Target: CsgH-like domain-containing protein from Rhizobium (possibly a single domain of it).

Target sequence: MVNALPPADTCKIEYQDIGGMTHLAAVLIPAKAREGSYQFQVQSTSEGGVSSNMQGGEFSAKGGHREDLSKTIVGSTPSSWAAELQVFDASGNLICRFALPEKK

Starting binder sequence: EYKARLKFDKDGFLYLEAYLKGYVIYLYLNDLEIVISFDDFEAVYEYTYDDDDTITLKIEYTDEDGKKLIVTFEYDKKKKNFNVNIFLFR

Backbone model:
């Protein structure tokens, strides 16, 4: 069988409110075994200022398996937050991007 | 909104460019120093490279108007993982 469309890599940002804080996790499920790098950033804005956390690094992941890339924690209310995950292959090509809140 | 780019400069060291609420924040890491700038301010933090596989730094800067920048940086040389926190207060 010849298929012109390979399976796509999946990445996402999972979040859960615990004790007034939002716990964020950057997750990759690659379509095939992959080595590469990622950047995970979370910005939080409040009346007193802004904060930004950026994590990144290399990864080696099996195809079809969940890879937990990194985690961070931000204050939930009254602050607002936004997050973005970018995953790159070994050549530096962007292979997956996920952002919260979702664009309209 | 916000954006961040990770790249190596011409000498192969880490360069981070971040955009936060209309500020452009540059962070540059080489084997001797971290340079951080935003708006029209610049701060340089010198660090001692040691035998540990991890570099951990905290920089605190307050300008004459009372704006405060706090940067924490952690870099694991073996795993090539970094974690940067930037706090900007008004």
């Amino acid at each position: 069988m010849v298929n012109a469309l390979p399976p796509a890599d999946t990445c996402k940002i999972e979040y859960q409110d615990i004790g007034g804080m939002t716990h964020l996790a950057a997750v990759l499920i690659p379509a095939k075994a992959r080595e590469g790098s990622y950047q995970f950033q979370v910005q939080s804005t409040s009346e007193g200022g802004v904060s930004s956390n950026m994590q990144g690094g290399e990864f080696s992941a099996k195809g079809g398996h969940r890879e937990d890339l990194s985690k961070t924690i931000v204050g939930s209310t009254p602050s607002s937050w936004a997050a973005e995950l970018q995953v790159f292959d070994a050549s530096g090509n962007l292979i997956c991007r996920f952002a919260l809140p979702e664009k309209k | 909104e916000y954006k961040a780019r990770l790249k190596f400069d011409k000498d192969g060291f880490l360069y981070l460019e971040a955009y936060l609420k209309g500020y452009v924040i540059y962070l540059y890491l080489n084997d001797l120093e971290i340079v951080i700038s935003f708006d029209d301010f610049e701060a340089v933090y010198e660090y001692t490279y040691d035998d540990d596989d991890t570099i951990t730094l905290k920089i605190e800067y307050t300008d004459e108007d009372g704006k405060k920048l706090i940067v924490t940086f952690e870099y694991d040389k073996k795993k090539k993982n970094f974690n940067v926190n930037i706090f900007l207060f008004r």

All structures and outcomes here were computed rather than measured, and remain unverified predictions.

## Round 1

Applied to the starting design, p.Leu20Val, p.Phe87Tyr and p.Phe89Asp were together predicted to be binding-neutral. Binder Val20 met target Val50, where leucine had made no steady contact. Binder Phe87 had rested on target Ser51, while tyrosine also reached Gly49 and Val50 and hydrogen-bonded to the Gly48 backbone. Binder position 89 only grazed target Gly48 and Gly49 in either form. The starting design remained the current lead.

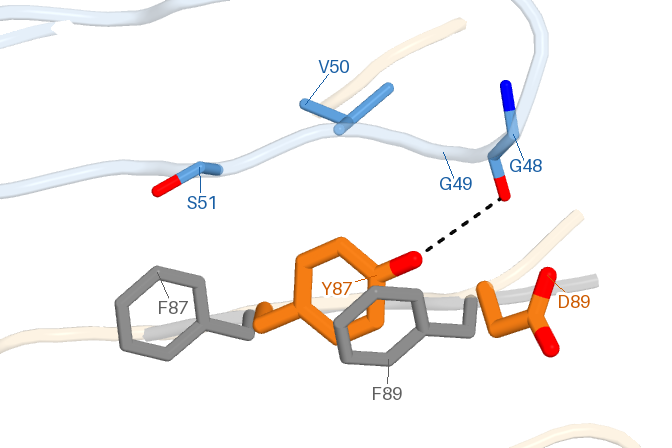
Changes p.Phe87Tyr and p.Phe89Asp by target Gly48 to Ser51, with old side chains gray, new ones orange and target residues blue. Dashes in these pictures mark polar contacts in a single prediction; a bond that most other predictions lack is treated as absent in the text.

## Round 2

Our calculations indicated that p.Ala18His, p.Val84Ser and p.Ile86Val jointly favored complex formation. Binder Ala18 had lacked a stable contact, but histidine hydrogen-bonded to target Ser52 and lay against Ser52 and Asn53, a polar ring suiting polar neighbors. On the binder's eighth strand, positions 84 and 86 kept their backbone hydrogen bonds to target Ser52, Asn53 and Met54.

Binder Phe87 gained target Gly49, while binder Leu16 and Asn85 lost target Met54 and Asn53, respectively. No single change could be credited, and all three were carried forward.

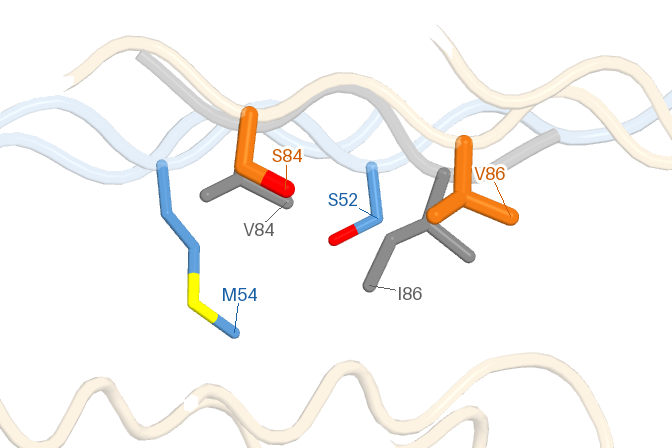
Changes p.Val84Ser and p.Ile86Val with target Ser52 and Met54.

## Round 3

On its own, p.Phe87Tyr was likely a wash. Phenylalanine had covered target Gly48, Gly49 and Ser51, whereas tyrosine held only Ser51, and binder Asn85 recovered its hydrogen bond to target Asn53. The tyrosine hydrogen bond from round 1 did not recur, suggesting that the hydroxyl had no dependable partner. The current lead was kept.

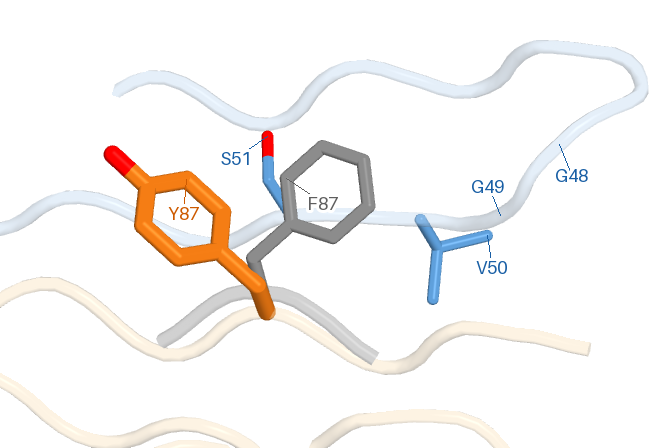
Change p.Phe87Tyr beside target Gly48 to Ser51.

## Round 4

The p.Phe87Asn variant and the current lead were predicted to bind about equally. A hydrogen bond to target Ser51 replaced the ring's packing against Gly48, Gly49 and Ser51. This small-residue patch apparently accepted either an aromatic cover or a polar partner. Phe87 was retained.

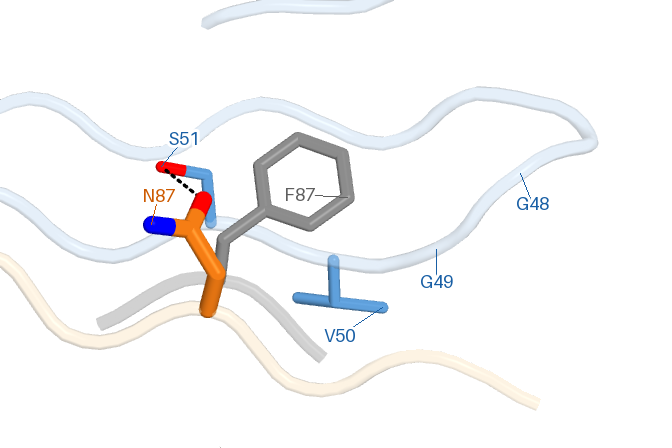
Change p.Phe87Asn alongside target Gly48 to Ser51.

## Round 5

The p.Tyr2Asn mutant was expected to bind the target far more avidly than the current lead. Both residues, in a loop at the binder's N terminus, lay against target Gln43, so the contacts did not explain the gain. A compact amide may have fitted beside glutamine more easily than a bulky ring. This variant became the current lead.

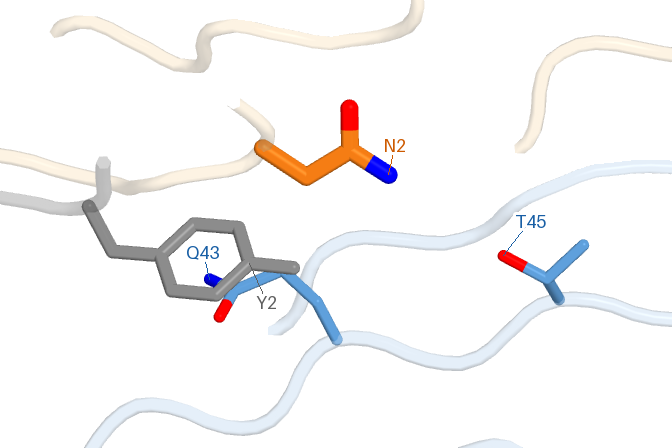
Change p.Tyr2Asn near target Gln43 and Thr45, with the old binder laid onto the new pose.

## Round 6

With p.Lys80Arg, engagement with the target likely remained steady. Binder Lys80 had leaned on target Glu58. Arginine kept that contact and added a salt bridge and a backbone hydrogen bond, while binder Leu88, at the strand's other end, lost its packing on target Val50. The charge pairing brought no evident net benefit, and Lys80 stayed.

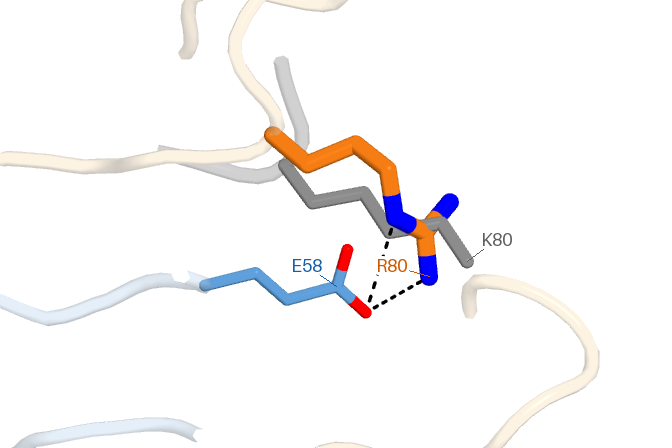
Change p.Lys80Arg with target Glu58.

## Round 7

Applied to the current lead, p.Leu6Phe, p.His18Phe and p.Ser37Lys were computed to disfavor binding. Binder position 6 stayed against target Gln39, and position 37 had no steady target contact before or after. Binder Phe18 touched target Ser52 and Met54, but lacked histidine's hydrogen bond to Ser52 and its contact with Asn53.

Binder Ala4 gained a backbone hydrogen bond to target Gln39, and binder Phe87 left target Gly48. Losing the polar ring was a plausible cause, though not isolated here. The set was dropped.

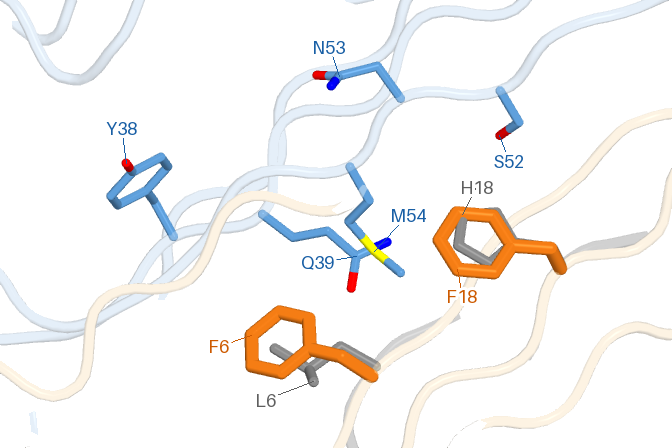
Changes p.His18Phe and p.Leu6Phe with target Tyr38, Gln39 and Ser52 to Met54.

## Round 8

Our calculations indicated that p.His18Tyr strongly disfavored complex formation. Like phenylalanine, tyrosine lay against target Ser52 and Met54, giving up the Ser52 hydrogen bond and the Asn53 contact. A new backbone hydrogen bond between binder Lys80 and target Glu58 did not compensate.

Histidine's smaller ring has nitrogens that can donate or accept hydrogen bonds, and both substitutions suggested that a larger ring could not stand in for it, even with a hydroxyl. His18 was retained.

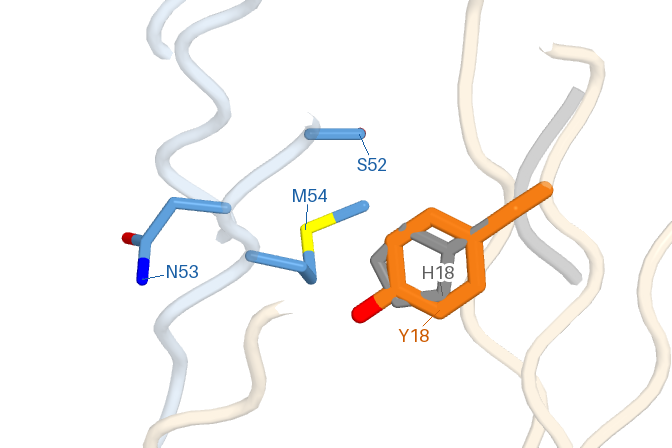
Change p.His18Tyr by target Ser52, Asn53 and Met54.

## Round 9

The pair p.Lys80Phe and p.Val86Ile was likely a major setback. Binder Lys80 had contacted target Glu58, and Val86 had paired its backbone with target Ser52, but the variant could not be placed reliably on the target. Because the starting design had accommodated Ile86, suspicion fell more on the hydrophobic ring introduced near an acidic residue, although neither change was tested alone. Both were discarded.

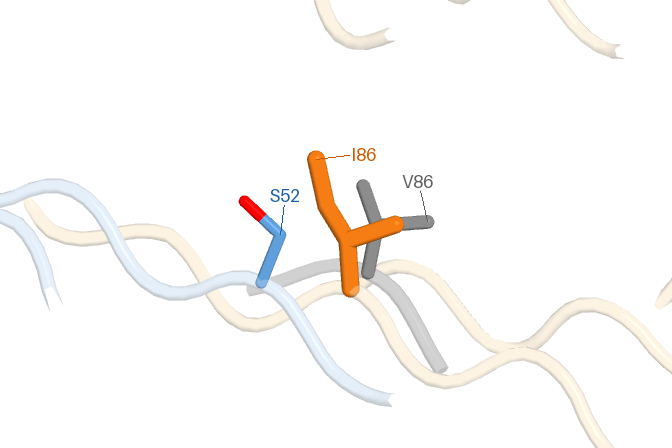
Change p.Val86Ile by target Ser52, with the variant laid onto the earlier design's pose.

## Round 10

Against the current lead, the p.Lys3Leu variant was predicted to bind more weakly. Lys3, on the binder's first strand, had only brushed target Gln41, Gln43 and Ser52. Leucine settled against target Gln41, Gln43, Ala82 and Ala83.

Binder Leu6 also reached target Met54, and binder Tyr19 formed a backbone hydrogen bond with target Gln43. However, binder Asn2 and Leu88 lost their packing on target Gln43 and Val50, respectively. The new hydrophobic contact may have pulled the binder out of a better arrangement, and Lys3 stayed.

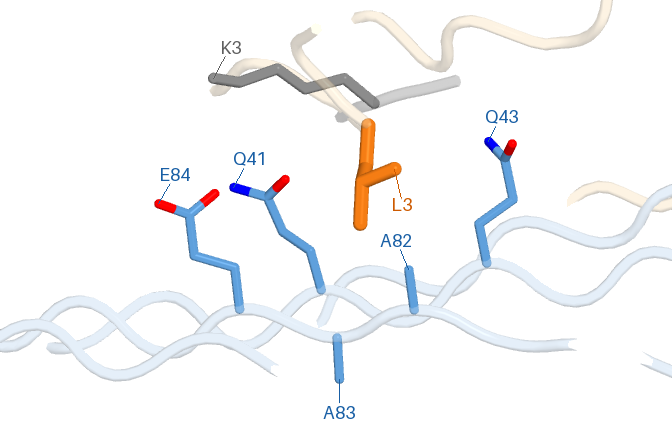
Change p.Lys3Leu among target Gln41, Gln43, Ala82, Ala83 and Glu84.

## Round 11

The mutant carrying p.Tyr23Val and p.Ser84Ala was expected to bind far less avidly than the current lead. Binder position 23, on the third strand, made no steady target contact in either form, and Ala84 preserved the backbone hydrogen bonds to target Asn53 and Met54.

The losses lay elsewhere: binder Asn2 left target Gln43, Ala4 lost its backbone hydrogen bond to target Gln41, and His18 left target Asn53. This hinted at an indirect effect on the binder's shape, which either change could have caused. Neither was kept.

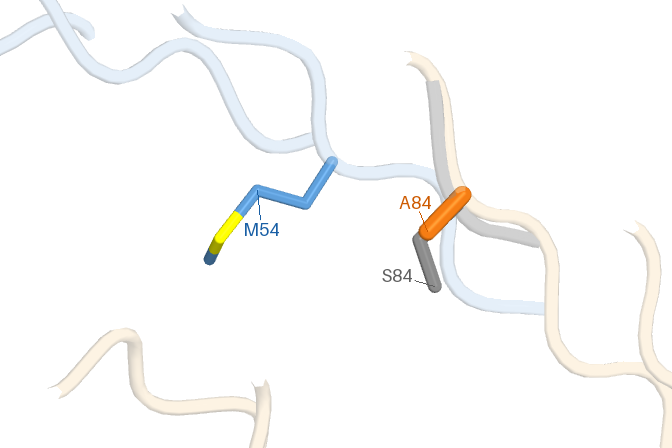
Change p.Ser84Ala with target Met54.

## Round 12

With p.Arg90Asn, engagement with the target likely intensified. The binder's C-terminal arginine had rested on target Glu47 and shared a backbone hydrogen bond with Gly48. Asparagine kept that bond, packed against Gly48 and hydrogen-bonded to the Glu47 backbone. A short amide seemed better matched to the exposed backbone of this target loop than a long, flexible cation. The change was carried forward.

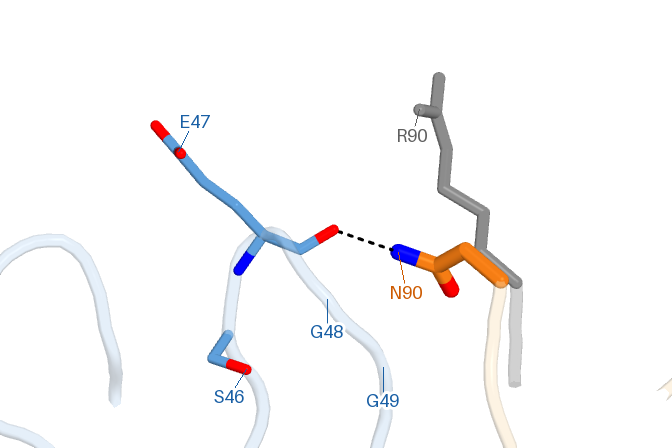
Change p.Arg90Asn by target Ser46 to Gly49.

## Round 13

Applied to the current lead, p.Leu20Ile, p.Asn85Phe and p.Val86Gly were predicted to strongly disfavor binding. No dependable bound arrangement emerged. In the current lead, binder Leu20 had covered target Val50, Ser51 and Ser52, Asn85 had skimmed Ser52 and Asn53, and Val86 had paired with the Ser52 backbone. Glycine tends to destabilize strands and may have loosened that pairing, but the other changes could also have contributed. All were dropped.

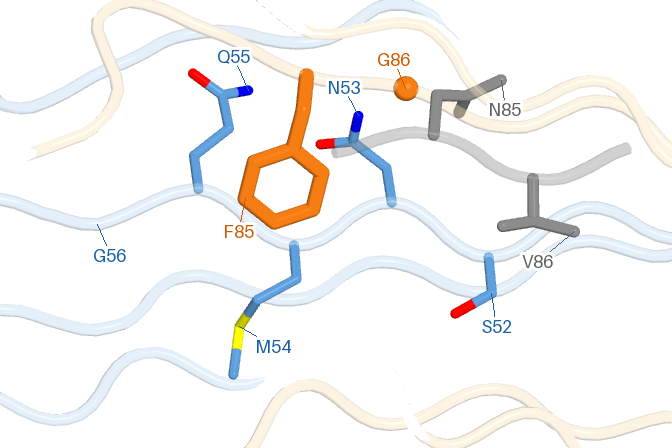
Changes p.Asn85Phe and p.Val86Gly by target Ser52 to Gly56, with the variant laid onto the earlier design's pose.

## Round 14

Our calculations indicated that p.Leu6Met with p.Phe89Ser was roughly neutral toward complex formation. Methionine kept leucine's contact with target Gln39 and extended to target Met54. Binder position 89 remained on the fringe of target Gly48 and Gly49, which may explain why its ring seemed dispensable, as in round 1. The current lead stood.

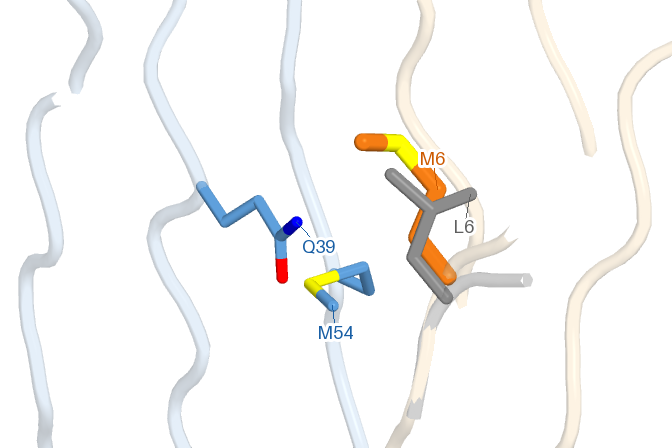
Change p.Leu6Met with target Gln39 and Met54.

## Round 15

The combination of p.Leu6Met, p.Leu88Glu and p.Phe89Tyr was likely a setback. Binder Met6 stayed on target Gln39, and Tyr89 remained peripheral. Binder Glu88 kept the backbone hydrogen bond to target Val50 but lost leucine's packing against it.

Binder Leu20 also left target Val50, while binder Asn2 and Ala4 lost target Gln43 and Gln41, respectively. New contacts from binder Leu16 and His18 to target Met54, and from Asn85 to target Ser51, did not make up the difference. The charge beside a hydrophobic valine was a reasonable suspect, and the set was not adopted.

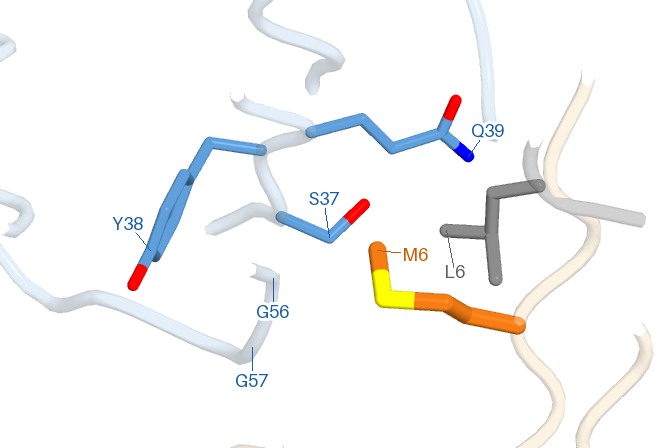
Change p.Leu6Met near target Ser37 to Gln39, Gly56 and Gly57, with the old binder laid onto the new pose.

## Round 16

The p.Phe82Trp variant was predicted to bind much more weakly than the current lead. Binder Phe82 had lain across target Met54, Gln55 and Gly56. Tryptophan kept the backbone hydrogen bond to Gly56, but its packing moved off Met54 and onto Gly57, and binder Lys80 gained a backbone hydrogen bond to target Glu58. Glycines leave a flat surface for a ring, yet the larger indole apparently could not use it while still meeting the methionine. Phe82 stayed.

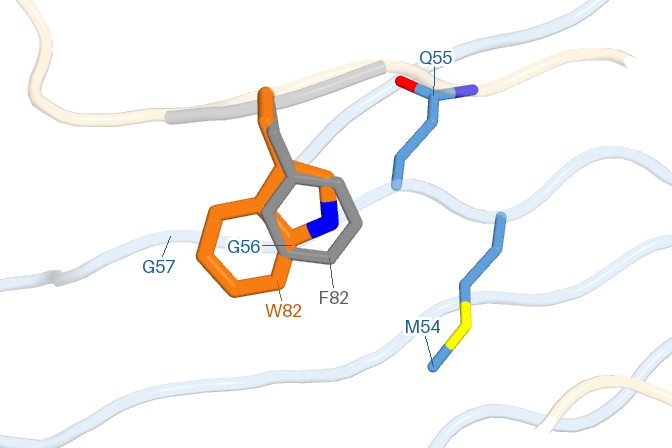
Change p.Phe82Trp with target Met54 to Gly57.

## Round 17

The mutant with p.Leu6Lys and p.Lys21Asp was expected to bind more avidly than the current lead. Binder Lys6 lay against target Gln39 as leucine had. In a binder loop, Asp21 only grazed target Val50, which lysine had packed against. These contacts did not account for the gain. Lysine's charged tip may have suited the polar surroundings of Gln39, but the changes were not separated. Both were carried forward.

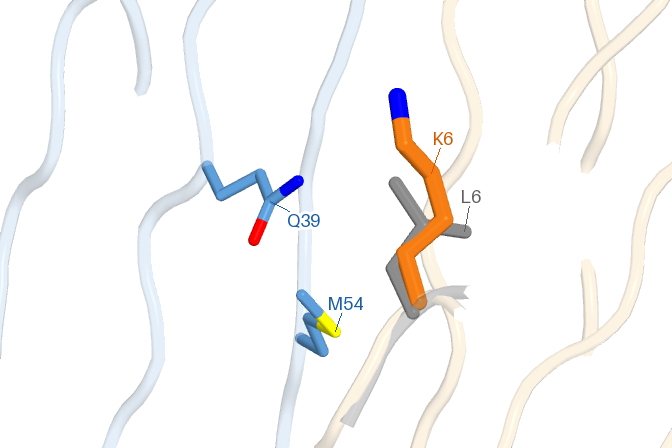
Change p.Leu6Lys with target Gln39 and Met54.

## Round 18

With p.Leu88Glu alone, engagement with the target likely faded. The backbone hydrogen bond to target Val50 survived, but binder Leu20 lost target Val50 and Ser51. Binder Asn85 gained hydrogen bonds to target Ser51 and Asn53, and Phe87 reached target Gly48, without offsetting the loss. Leu20 had also left Val50 in round 15, suggesting that glutamate disturbed the hydrophobic cluster around that valine. Leu88 was retained.

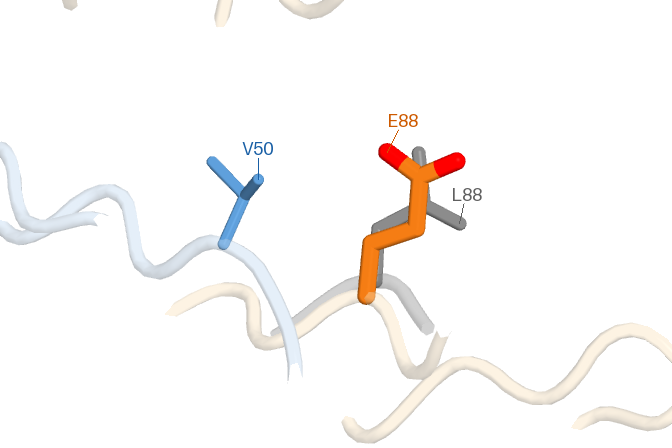
Change p.Leu88Glu with target Val50.

## Round 19

Applied to the current lead, p.Phe82Leu and p.Leu88Ala were computed to disfavor binding. Binder Leu82 still touched target Met54, Gln55 and Gly56, and both positions kept their backbone hydrogen bonds. Binder Asn85, Phe87 and Asn90 even gained contacts with target Asn53, Gly48 and Glu47, respectively. The contact pattern therefore offered no explanation, though the smaller side chains may have filled the space less well. Neither change was kept.

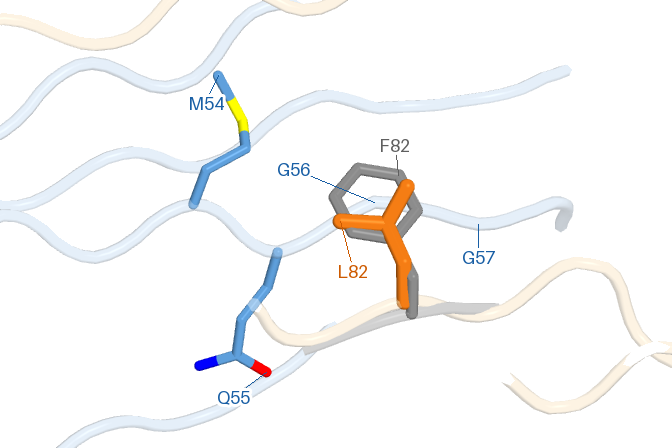
Change p.Phe82Leu beside target Met54 to Gly57.

## Final design

The best design came from round 17 and carried p.Tyr2Asn, p.Leu6Lys, p.Ala18His, p.Lys21Asp, p.Val84Ser, p.Ile86Val and p.Arg90Asn. It was predicted to bind far better than the starting design, with a confidently modelled interface.

Final binder sequence: ENKARKKFDKDGFLYLEHYLDGYVIYLYLNDLEIVISFDDFEAVYEYTYDDDDTITLKIEYTDEDGKKLIVTFEYDKKKKNFNSNVFLFN

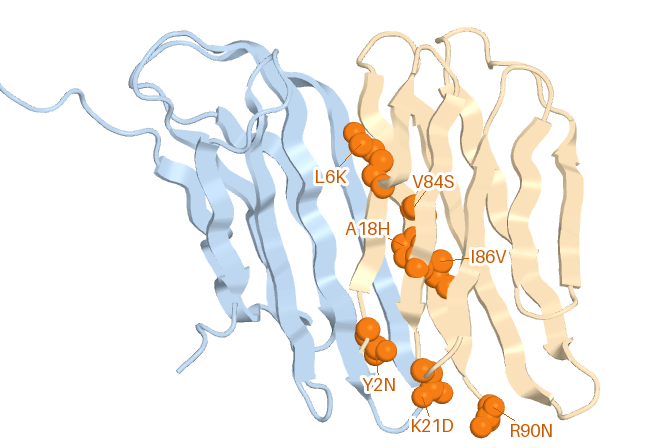
The final complex, with the target pale blue, the binder pale orange and side chains that differ from the start as orange spheres.

The predictions favored a binder that paired strand to strand with the target, through backbone hydrogen bonds from binder positions 82, 84, 86 and 88 to target Gly56, Met54, Ser52 and Val50. Binder Ala4 added a backbone hydrogen bond to target Gln41. Side chains mattered even when the strand pairing held: phenylalanine at binder position 82 suited target Met54 to Gly56, and leucines at 20 and 88 suited the area around target Val50.

The target's polar patches favored modestly sized polar partners: binder His18 at Ser52 and Asn53, Asn2 at Gln43, and Asn90 at the Glu47 and Gly48 loop. Binder Asn83 also hydrogen-bonded to target Asn53, though it was never varied. Ser84 and Val86, like Lys6 and Asp21, were supported only in combination. Binder position 80 accepted lysine or arginine opposite target Glu58, and positions 87 and 89 appeared tolerant.

The predictions argued against tyrosine at binder positions 2 and 18, tryptophan at 82, leucine at 3 and glutamate at 88. Phenylalanine at 18 or 80 and glycine at 86 were suspect, but appeared only alongside other changes. Added contacts alone were a poor guide to predicted binding.